The target is sialate O-acetylesterase from Alistipes sp. AF48-12.

Target sequence: MHDVYGFKDIVRSSPLLDGVEYRDGAAVLTFRETADGLSSGDGKPLSGFSVAGEDRRFHPATATVNPDGVGVTVRSEAVPSPVAVRYGWANFTREANLVNSAGLPAAPFRTDEWPLPTDDDL

Starting minibinder sequence: SSDEEIIKAIRDLLEIYRDRLKNAKSPSERREHLFQFLFWLQWLIERDPKVKNFVSADEIIKFLEKFPLSDKDMEIAREFLEELFQ

The two are predicted to dock like this:
Amino acid sequence: MHDVYGFKDIVRSSPLLDGVEYRDGAAVLTFRETADGLSSGDGKPLSGFSVAGEDRRFHPATATVNPDGVGVTVRSEAVPSPVAVRYGWANFTREANLVNSAGLPAAPFRTDEWPLPTDDDL
Amino acid sequence: SSDEEIIKAIRDLLEIYRDRLKNAKSPSERREHLFQFLFWLQWLIERDPKVKNFVSADEIIKFLEKFPLSDKDMEIAREFLEELFQ
């Protein structure tokens, strides 16, 4: 049976990170599956983002949807030269409020491949 | 949503993440799939609280125990699930 309205279609149509560029003290993210544009689902400032520099220490970050509606710019004054961004990673996603215009949420992601502290417990 | 639709959504979630958790190529990738799984489970419950009539925290913990998740990641998952199913 083909499921046109099922949960698999919801996951497929939800925003997915498509790219990241680090410039001008920020992480500039680009997404696919943005429908008619990205926003915060609750009308509050975007939250749930963190960034790290080369010291690999993540700090909470501010985030805004770019004018094109498909990008998000993420920065922290604590991290003047970001090289990594994470979303929904540390807080079980309750603070993560990024959606597309269909109200579908972005799931947690990261741009780094760094081992986590527990991954190195050998 | 009807009971059948809810049950199907739960099964789809478990099928997607059974495959992803089983086939993860590193502990880091498996952890990422765990966080995404917990996120989508929360999303389902928030949209339809009746989901909690068809699956329990213990059943989800038993599902996750089938995969080589670290003790730390399992503790994070248990705490998340206990809060979610309150």

Every structure and every change in binding described here is predicted, not measured.

## Mutant 1: W43F

W43, on the binder's helix 2, rests against target residues F7, I10 and P105. Per the prediction, W43F appears to be neutral, and the starting design remains the current lead. Phenylalanine reaches the same partners, which suggests that a smaller aromatic ring can cover this hydrophobic patch.

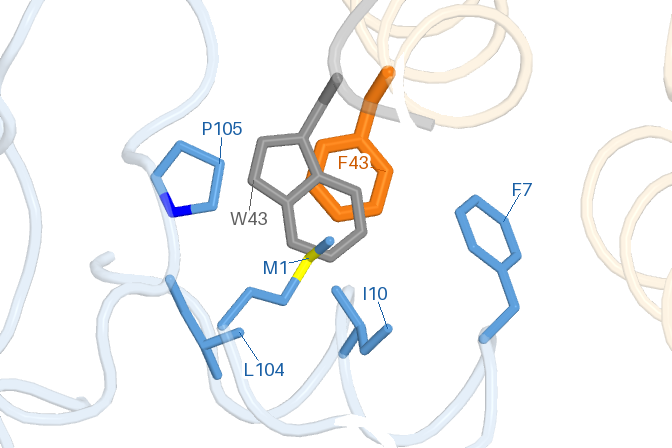
W43F near target F7, I10 and P105, with the old side chain gray, the new one orange and target residues blue. These views use one predicted model apiece and draw its polar contacts as dashes; the description keeps to bonds found in a majority of the models.

## Mutant 2: D12Y, S28H, W43I and L84W

In the current lead, D12 on helix 1 touches target F7 and K8. On helix 2, S28 hydrogen-bonds to target R110, and W43 covers target F7, I10 and P105. L84 on helix 5 has no steady target partner.

Where D12Y, S28H, W43I and L84W are made, predicted affinity falls sharply. The mutant cannot be placed reliably on the target, and the loss cannot be assigned to any one substitution.

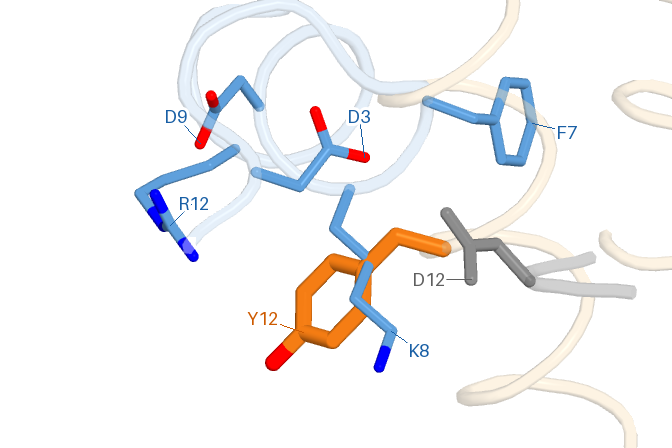
D12Y, with the mutant overlaid on the current lead's pose, near target F7, K8 and D9.

## Mutant 3: S26T

S26 lies in a binder loop and makes no lasting contact with the target. The modeled complex suggests that S26T tightens binding, and this mutant becomes the current lead. Threonine has no steady target partner either. Elsewhere, target F7 gains a contact with binder A9 and loses one with binder I16. Helix 1 may settle differently, but the contacts do not clearly explain the gain.

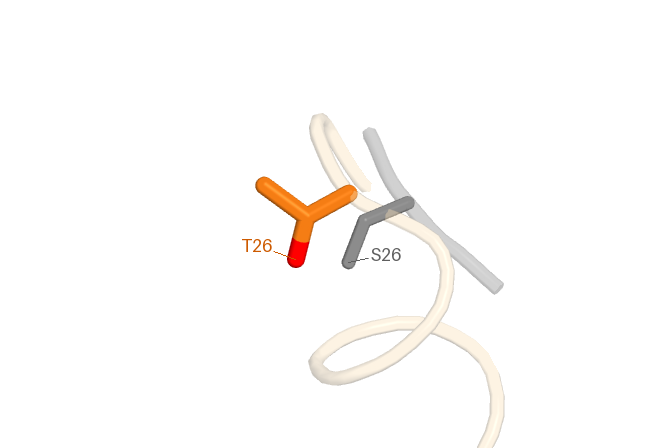
S26T, with no target residue near enough to be drawn.

## Mutant 4: S70Y

S70, another binder loop residue, also lacks a regular partner on the target. Predicted binding under S70Y is impaired, so serine stays. The tyrosine forms no stable contact with the target, leaving the loss unexplained.

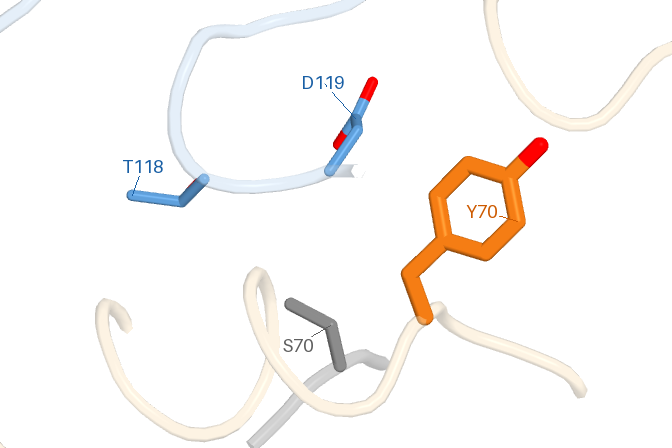
S70Y, shown with target T118 and D119.

## Mutant 5: F35Y

F35 on the binder's helix 2 lies against target W89. In the calculation, F35Y appears to make little difference to binding, and it is not carried forward. Tyrosine keeps target W89 and adds target F92, while binder S1 loses a hydrogen bond to the backbone of target V4. In this setting, the gain and loss may offset each other.

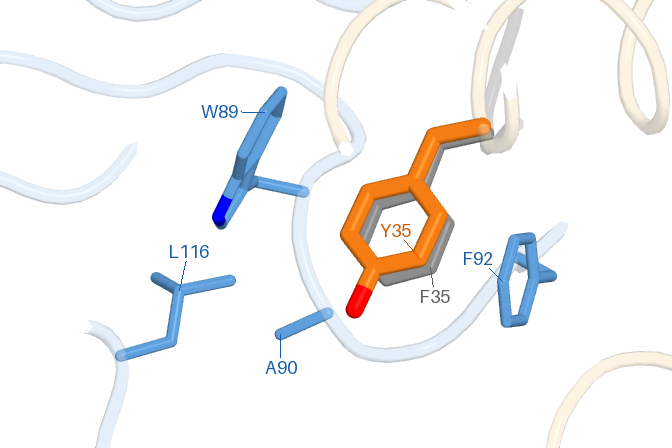
F35Y beside target W89, A90, F92 and L116.

## Mutant 6: E32R

Binder E32, also on helix 2, leans on target W89. Where E32R reverses its charge, computed affinity drops, and the current lead stands.

Arginine still touches W89, but other contacts rearrange. Binder I16 meets target V11 and binder K72 hydrogen-bonds to the backbone of target T118, while binder F39 and W43 lose target A106 and P105, respectively. A positive charge near target R110 may be unfavorable enough to disturb the aromatic packing farther along the helix.

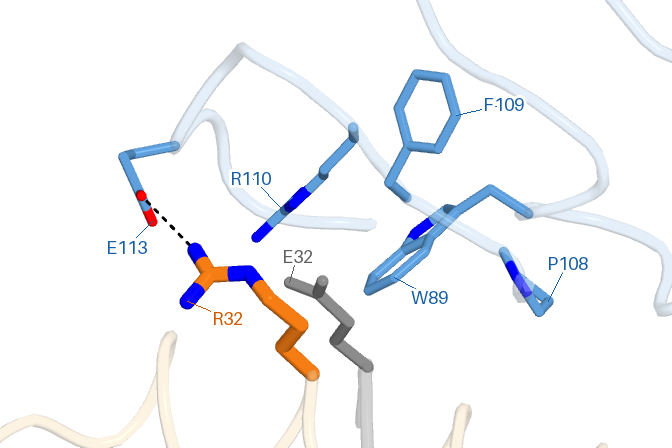
E32R among target W89, P108, F109, R110 and E113.

## Mutant 7: L44F

L44 on the binder's helix 2 contacts target V4 and F7. The modeled complex suggests that L44F, versus the current lead, loosens binding, so leucine is retained. Phenylalanine holds neither contact, and target V4 also loses its backbone hydrogen bond with binder S1 and its packing with binder A9. The larger, rigid ring probably fits poorly in the space leucine fills.

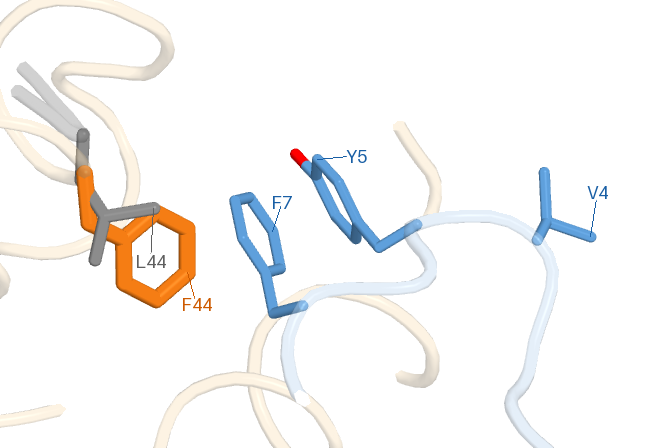
L44F near target V4, Y5 and F7.

## Mutant 8: D12Q

In the current lead, D12 on helix 1 sits against target K8. Modeled binding under D12Q is weakened, and the substitution is dropped.

Glutamine touches target F7 and K8 and hydrogen-bonds to their backbone. However, the salt bridge from binder E15 to target K8 disappears, as do the contacts of binder A9 with target V4 and binder E32 with target W89. The new hydrogen bonds apparently do not repay these losses and the removal of a negative charge beside the lysine.

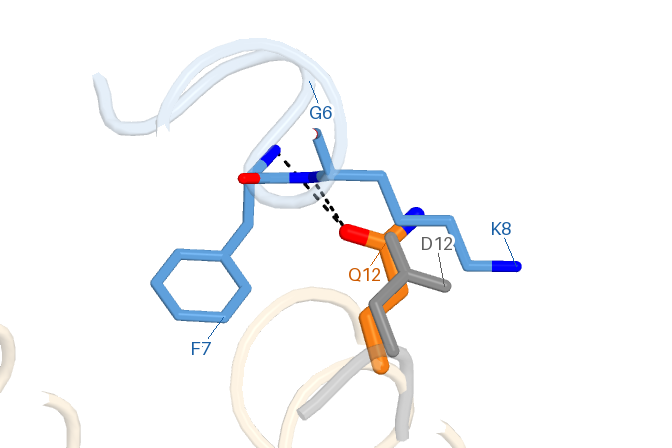
D12Q beside target G6, F7 and K8.

## Mutant 9: S28G

S28, early in the binder's helix 2, hydrogen-bonds to target R110. Per the prediction, S28G appears to boost binding greatly, and this mutant becomes the current lead.

Glycine only grazes target W89, R110 and L116. The new packing lies elsewhere: binder I16, E32 and F80 gain target F7, F109 and T93, respectively, although binder A9 loses F7. Removing the side chain may let the binder seat itself better, a benefit that can outweigh a hydrogen bond.

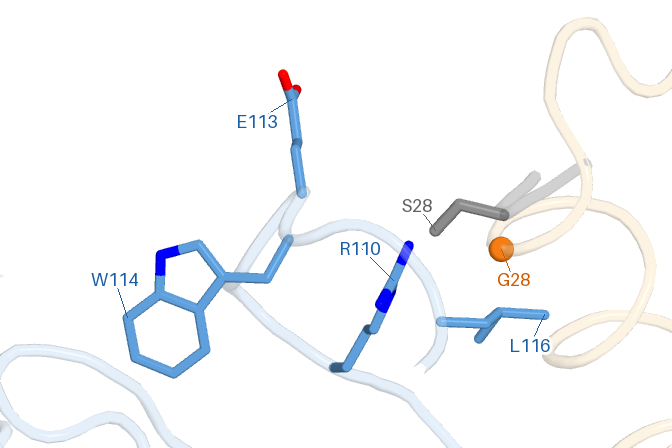
S28G near target R110, E113, W114 and L116.

## Mutant 10: W43T, D48W, K72R and F80H

Binder W43 covers target F7, I10 and P105, and the loop residue D48 just brushes target H2 and V4. On the binder's helix 5, K72 touches target D119 and L122, and F80 touches target T93.

Where W43T, D48W, K72R and F80H are made, expected affinity plunges, and none is kept. No dependable arrangement of the complex emerges. Swapping large hydrophobic rings for smaller, more polar groups is a plausible cause, but the effects cannot be separated.

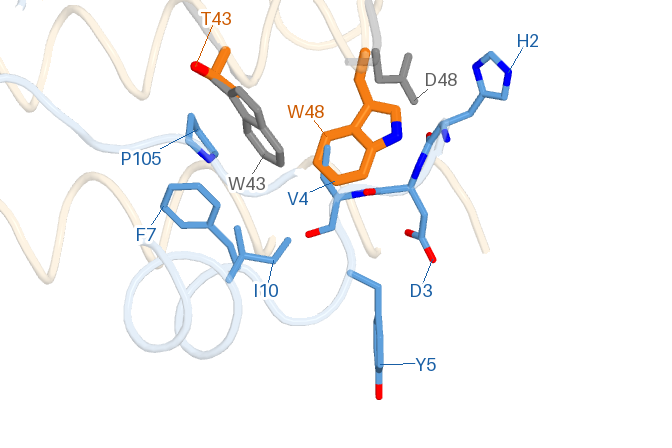
W43T and D48W, with the mutant overlaid on the current lead's pose, near target H2, V4, F7, I10 and P105.

## Mutant 11: D12E, F39W, W40H and F80Y

Binder D12 contacts target F7 and K8, and binder F80 contacts target T93. In the middle of helix 2, F39 lies across target T93 and the stretch from P105 to P108, while W40 nestles among target F7, I10, V11, S14, P105 and A107.

Modeling suggests that D12E, F39W, W40H and F80Y together loosen binding severely, so the current lead is unchanged. The mutant's position is too uncertain to read contacts from. Enlarging one central ring while shrinking its neighbor may spoil the fit, though neither change is tested alone.

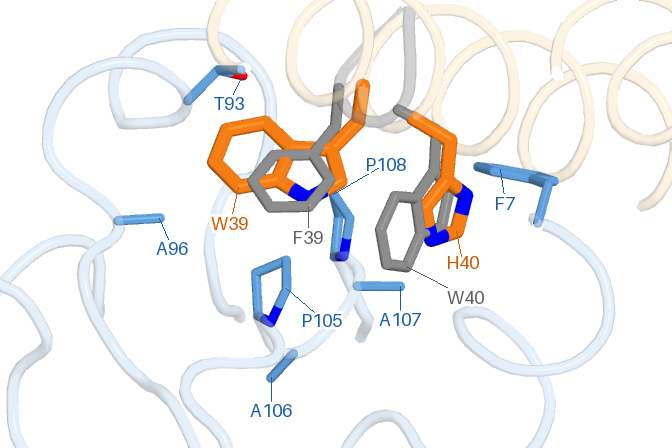
F39W and W40H with target F7, T93, A96 and P105 through P108.

## Mutant 12: D12Y

Binder D12, still against target F7 and K8, now changes to tyrosine on its own. Predicted binding under D12Y is strongly impaired, and aspartate stays.

Tyrosine keeps both partners and adds target V11, while binder Q36 loses target A107. As with glutamine, a larger, uncharged residue touches more of the target yet fares worse. A short acidic side chain seems to suit the neighborhood of target K8.

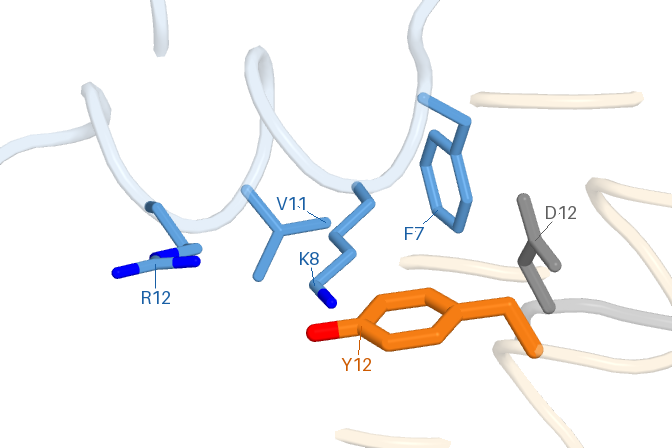
D12Y beside target F7, K8, V11 and R12.

## Mutant 13: I16L, F35Y, L41G and E82S

Binder I16 on helix 1 touches target F7 and K8, and binder F35 now rests on target W89, A90 and P108. L41 on helix 2 and E82 on helix 5 have no steady target partners. In the calculation, I16L, F35Y, L41G and E82S together appear to boost binding, and all four pass into the current lead.

L16 trades the old contacts for target V11. Y35 keeps the ring's partners and adds a hydrogen bond to the backbone of target A90. G41 and S82 still make no lasting target contact. The new hydrogen bond is an attractive explanation, but this mutant alone cannot assign the credit.

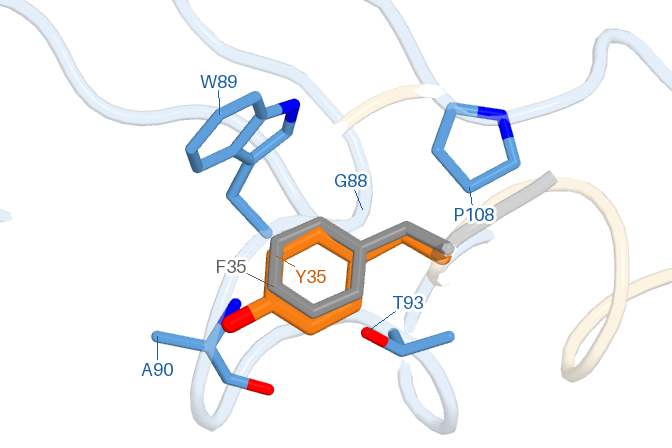
F35Y among target G88, W89, A90, T93 and P108.

## Mutant 14: E32D

Binder E32 now lies against target W89 and F109 and hydrogen-bonds to the backbone of target R110. Where E32D is made, modeled affinity declines, so glutamate is retained.

Aspartate touches target W89 and R110 and forms a salt bridge with the latter, but gives up F109 and the backbone bond. Binder R31, Y35 and W40 also lose target W89, P108 and I10, respectively. Taken with E32R, this suggests that the position needs glutamate's reach as well as its charge.

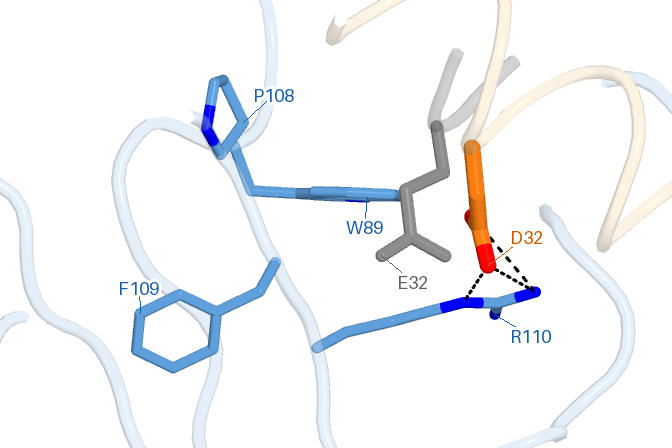
E32D near target W89, P108, F109 and R110.

## Mutant 15: R47L

R47, at the end of the binder's helix 2, rests on target V4. Modeling suggests that R47L, versus the current lead, loosens binding greatly, and it is set aside. The mutant has no reliable placement on the target. Leucine might seem a natural partner for valine, so that contact does not explain the loss; arginine's length or charge may matter.

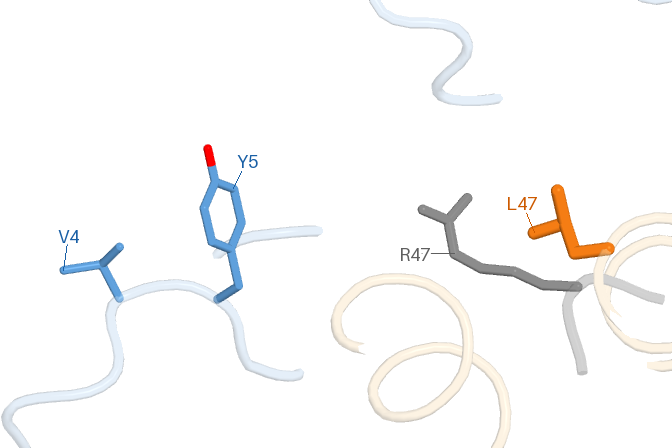
R47L beside target V4 and Y5.

## Mutant 16: E83V

E83 on the binder's helix 5 forms a salt bridge with target R94. Computed binding under E83V is severely impaired, and the current lead stands. How the mutant would sit on the target is unclear. Valine cannot pair with arginine's charge, and its branched side chain is less favorable in a helix, so both effects may contribute.

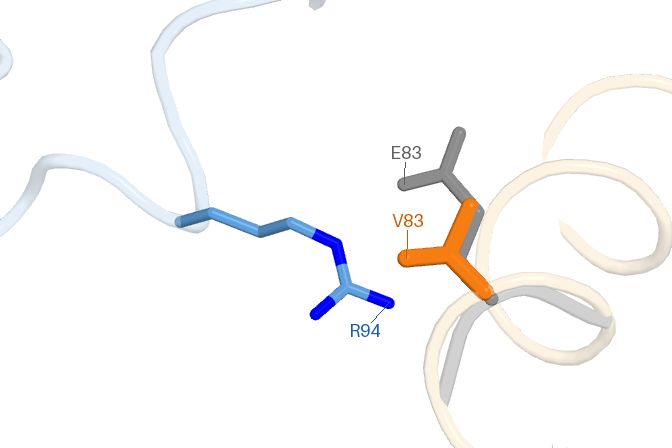
E83V, with the mutant overlaid on the current lead's pose, next to target R94.

## Mutant 17: Y35F

Binder Y35 contacts target W89, A90 and P108 and hydrogen-bonds to the A90 backbone. Per the prediction, Y35F, which removes only the hydroxyl, appears to compromise binding greatly, so tyrosine stays.

Phenylalanine keeps target W89 and A90 but loses the hydrogen bond and P108. Binder L16 and W40 also lose target V11 and I10, respectively. The hydroxyl probably helps anchor the binder, but its value seems to depend on context: in mutant 5, tyrosine makes no such bond and brings no clear gain.

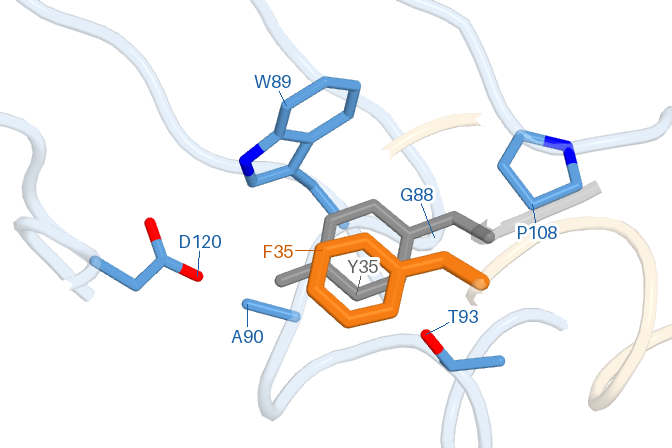
Y35F among target G88, W89, A90, T93 and P108.

## The final design and what the target favors

The best design overall is mutant 13, which carries I16L, S26T, S28G, F35Y, L41G and E82S. It is predicted to bind far better than the starting design, and its interface is modeled with confidence.

Final sequence: SSDEEIIKAIRDLLELYRDRLKNAKTPGERREHLYQFLFWGQWLIERDPKVKNFVSADEIIKFLEKFPLSDKDMEIAREFLSELFQ

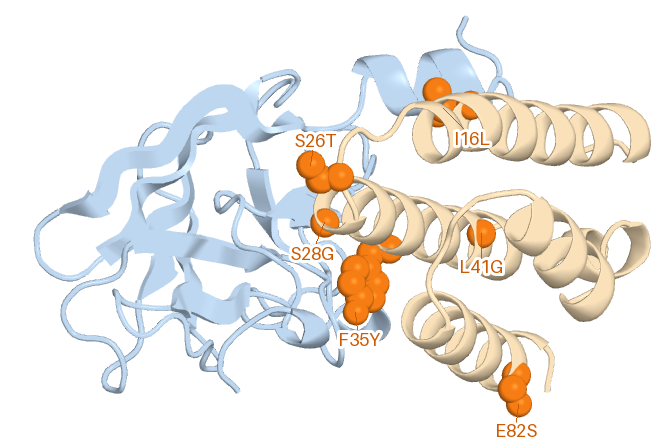
The whole final complex, with the target pale blue, the binder pale orange and side chains that differ from the start as orange spheres.

The predictions favor an aromatic face on the binder's helix 2. F39 covers target P105 through P108, W40 sits among target F7, I10, V11 and their neighbors, and W43 meets target I10 and P105. Phenylalanine serves about as well at 43 in the starting design. At binder position 35, tyrosine is preferred when it can reach the backbone of target A90.

Around this core, the favored binder residues are largely charged: D12 and E15 beside target K8, E32 reaching the backbone of target R110, R47 against target V4, and E83 paired with target R94. Glycine is preferred to serine at binder position 28, as is threonine at 26, for less evident reasons.

On the binder, the predictions argue against larger uncharged residues at 12, a shorter or positive side chain at 32, phenylalanine at 44, tyrosine at 70, and trading the charges at 47 and 83 for aliphatic groups. They generally favor preserving the fit of the whole interface over adding a local contact at its expense.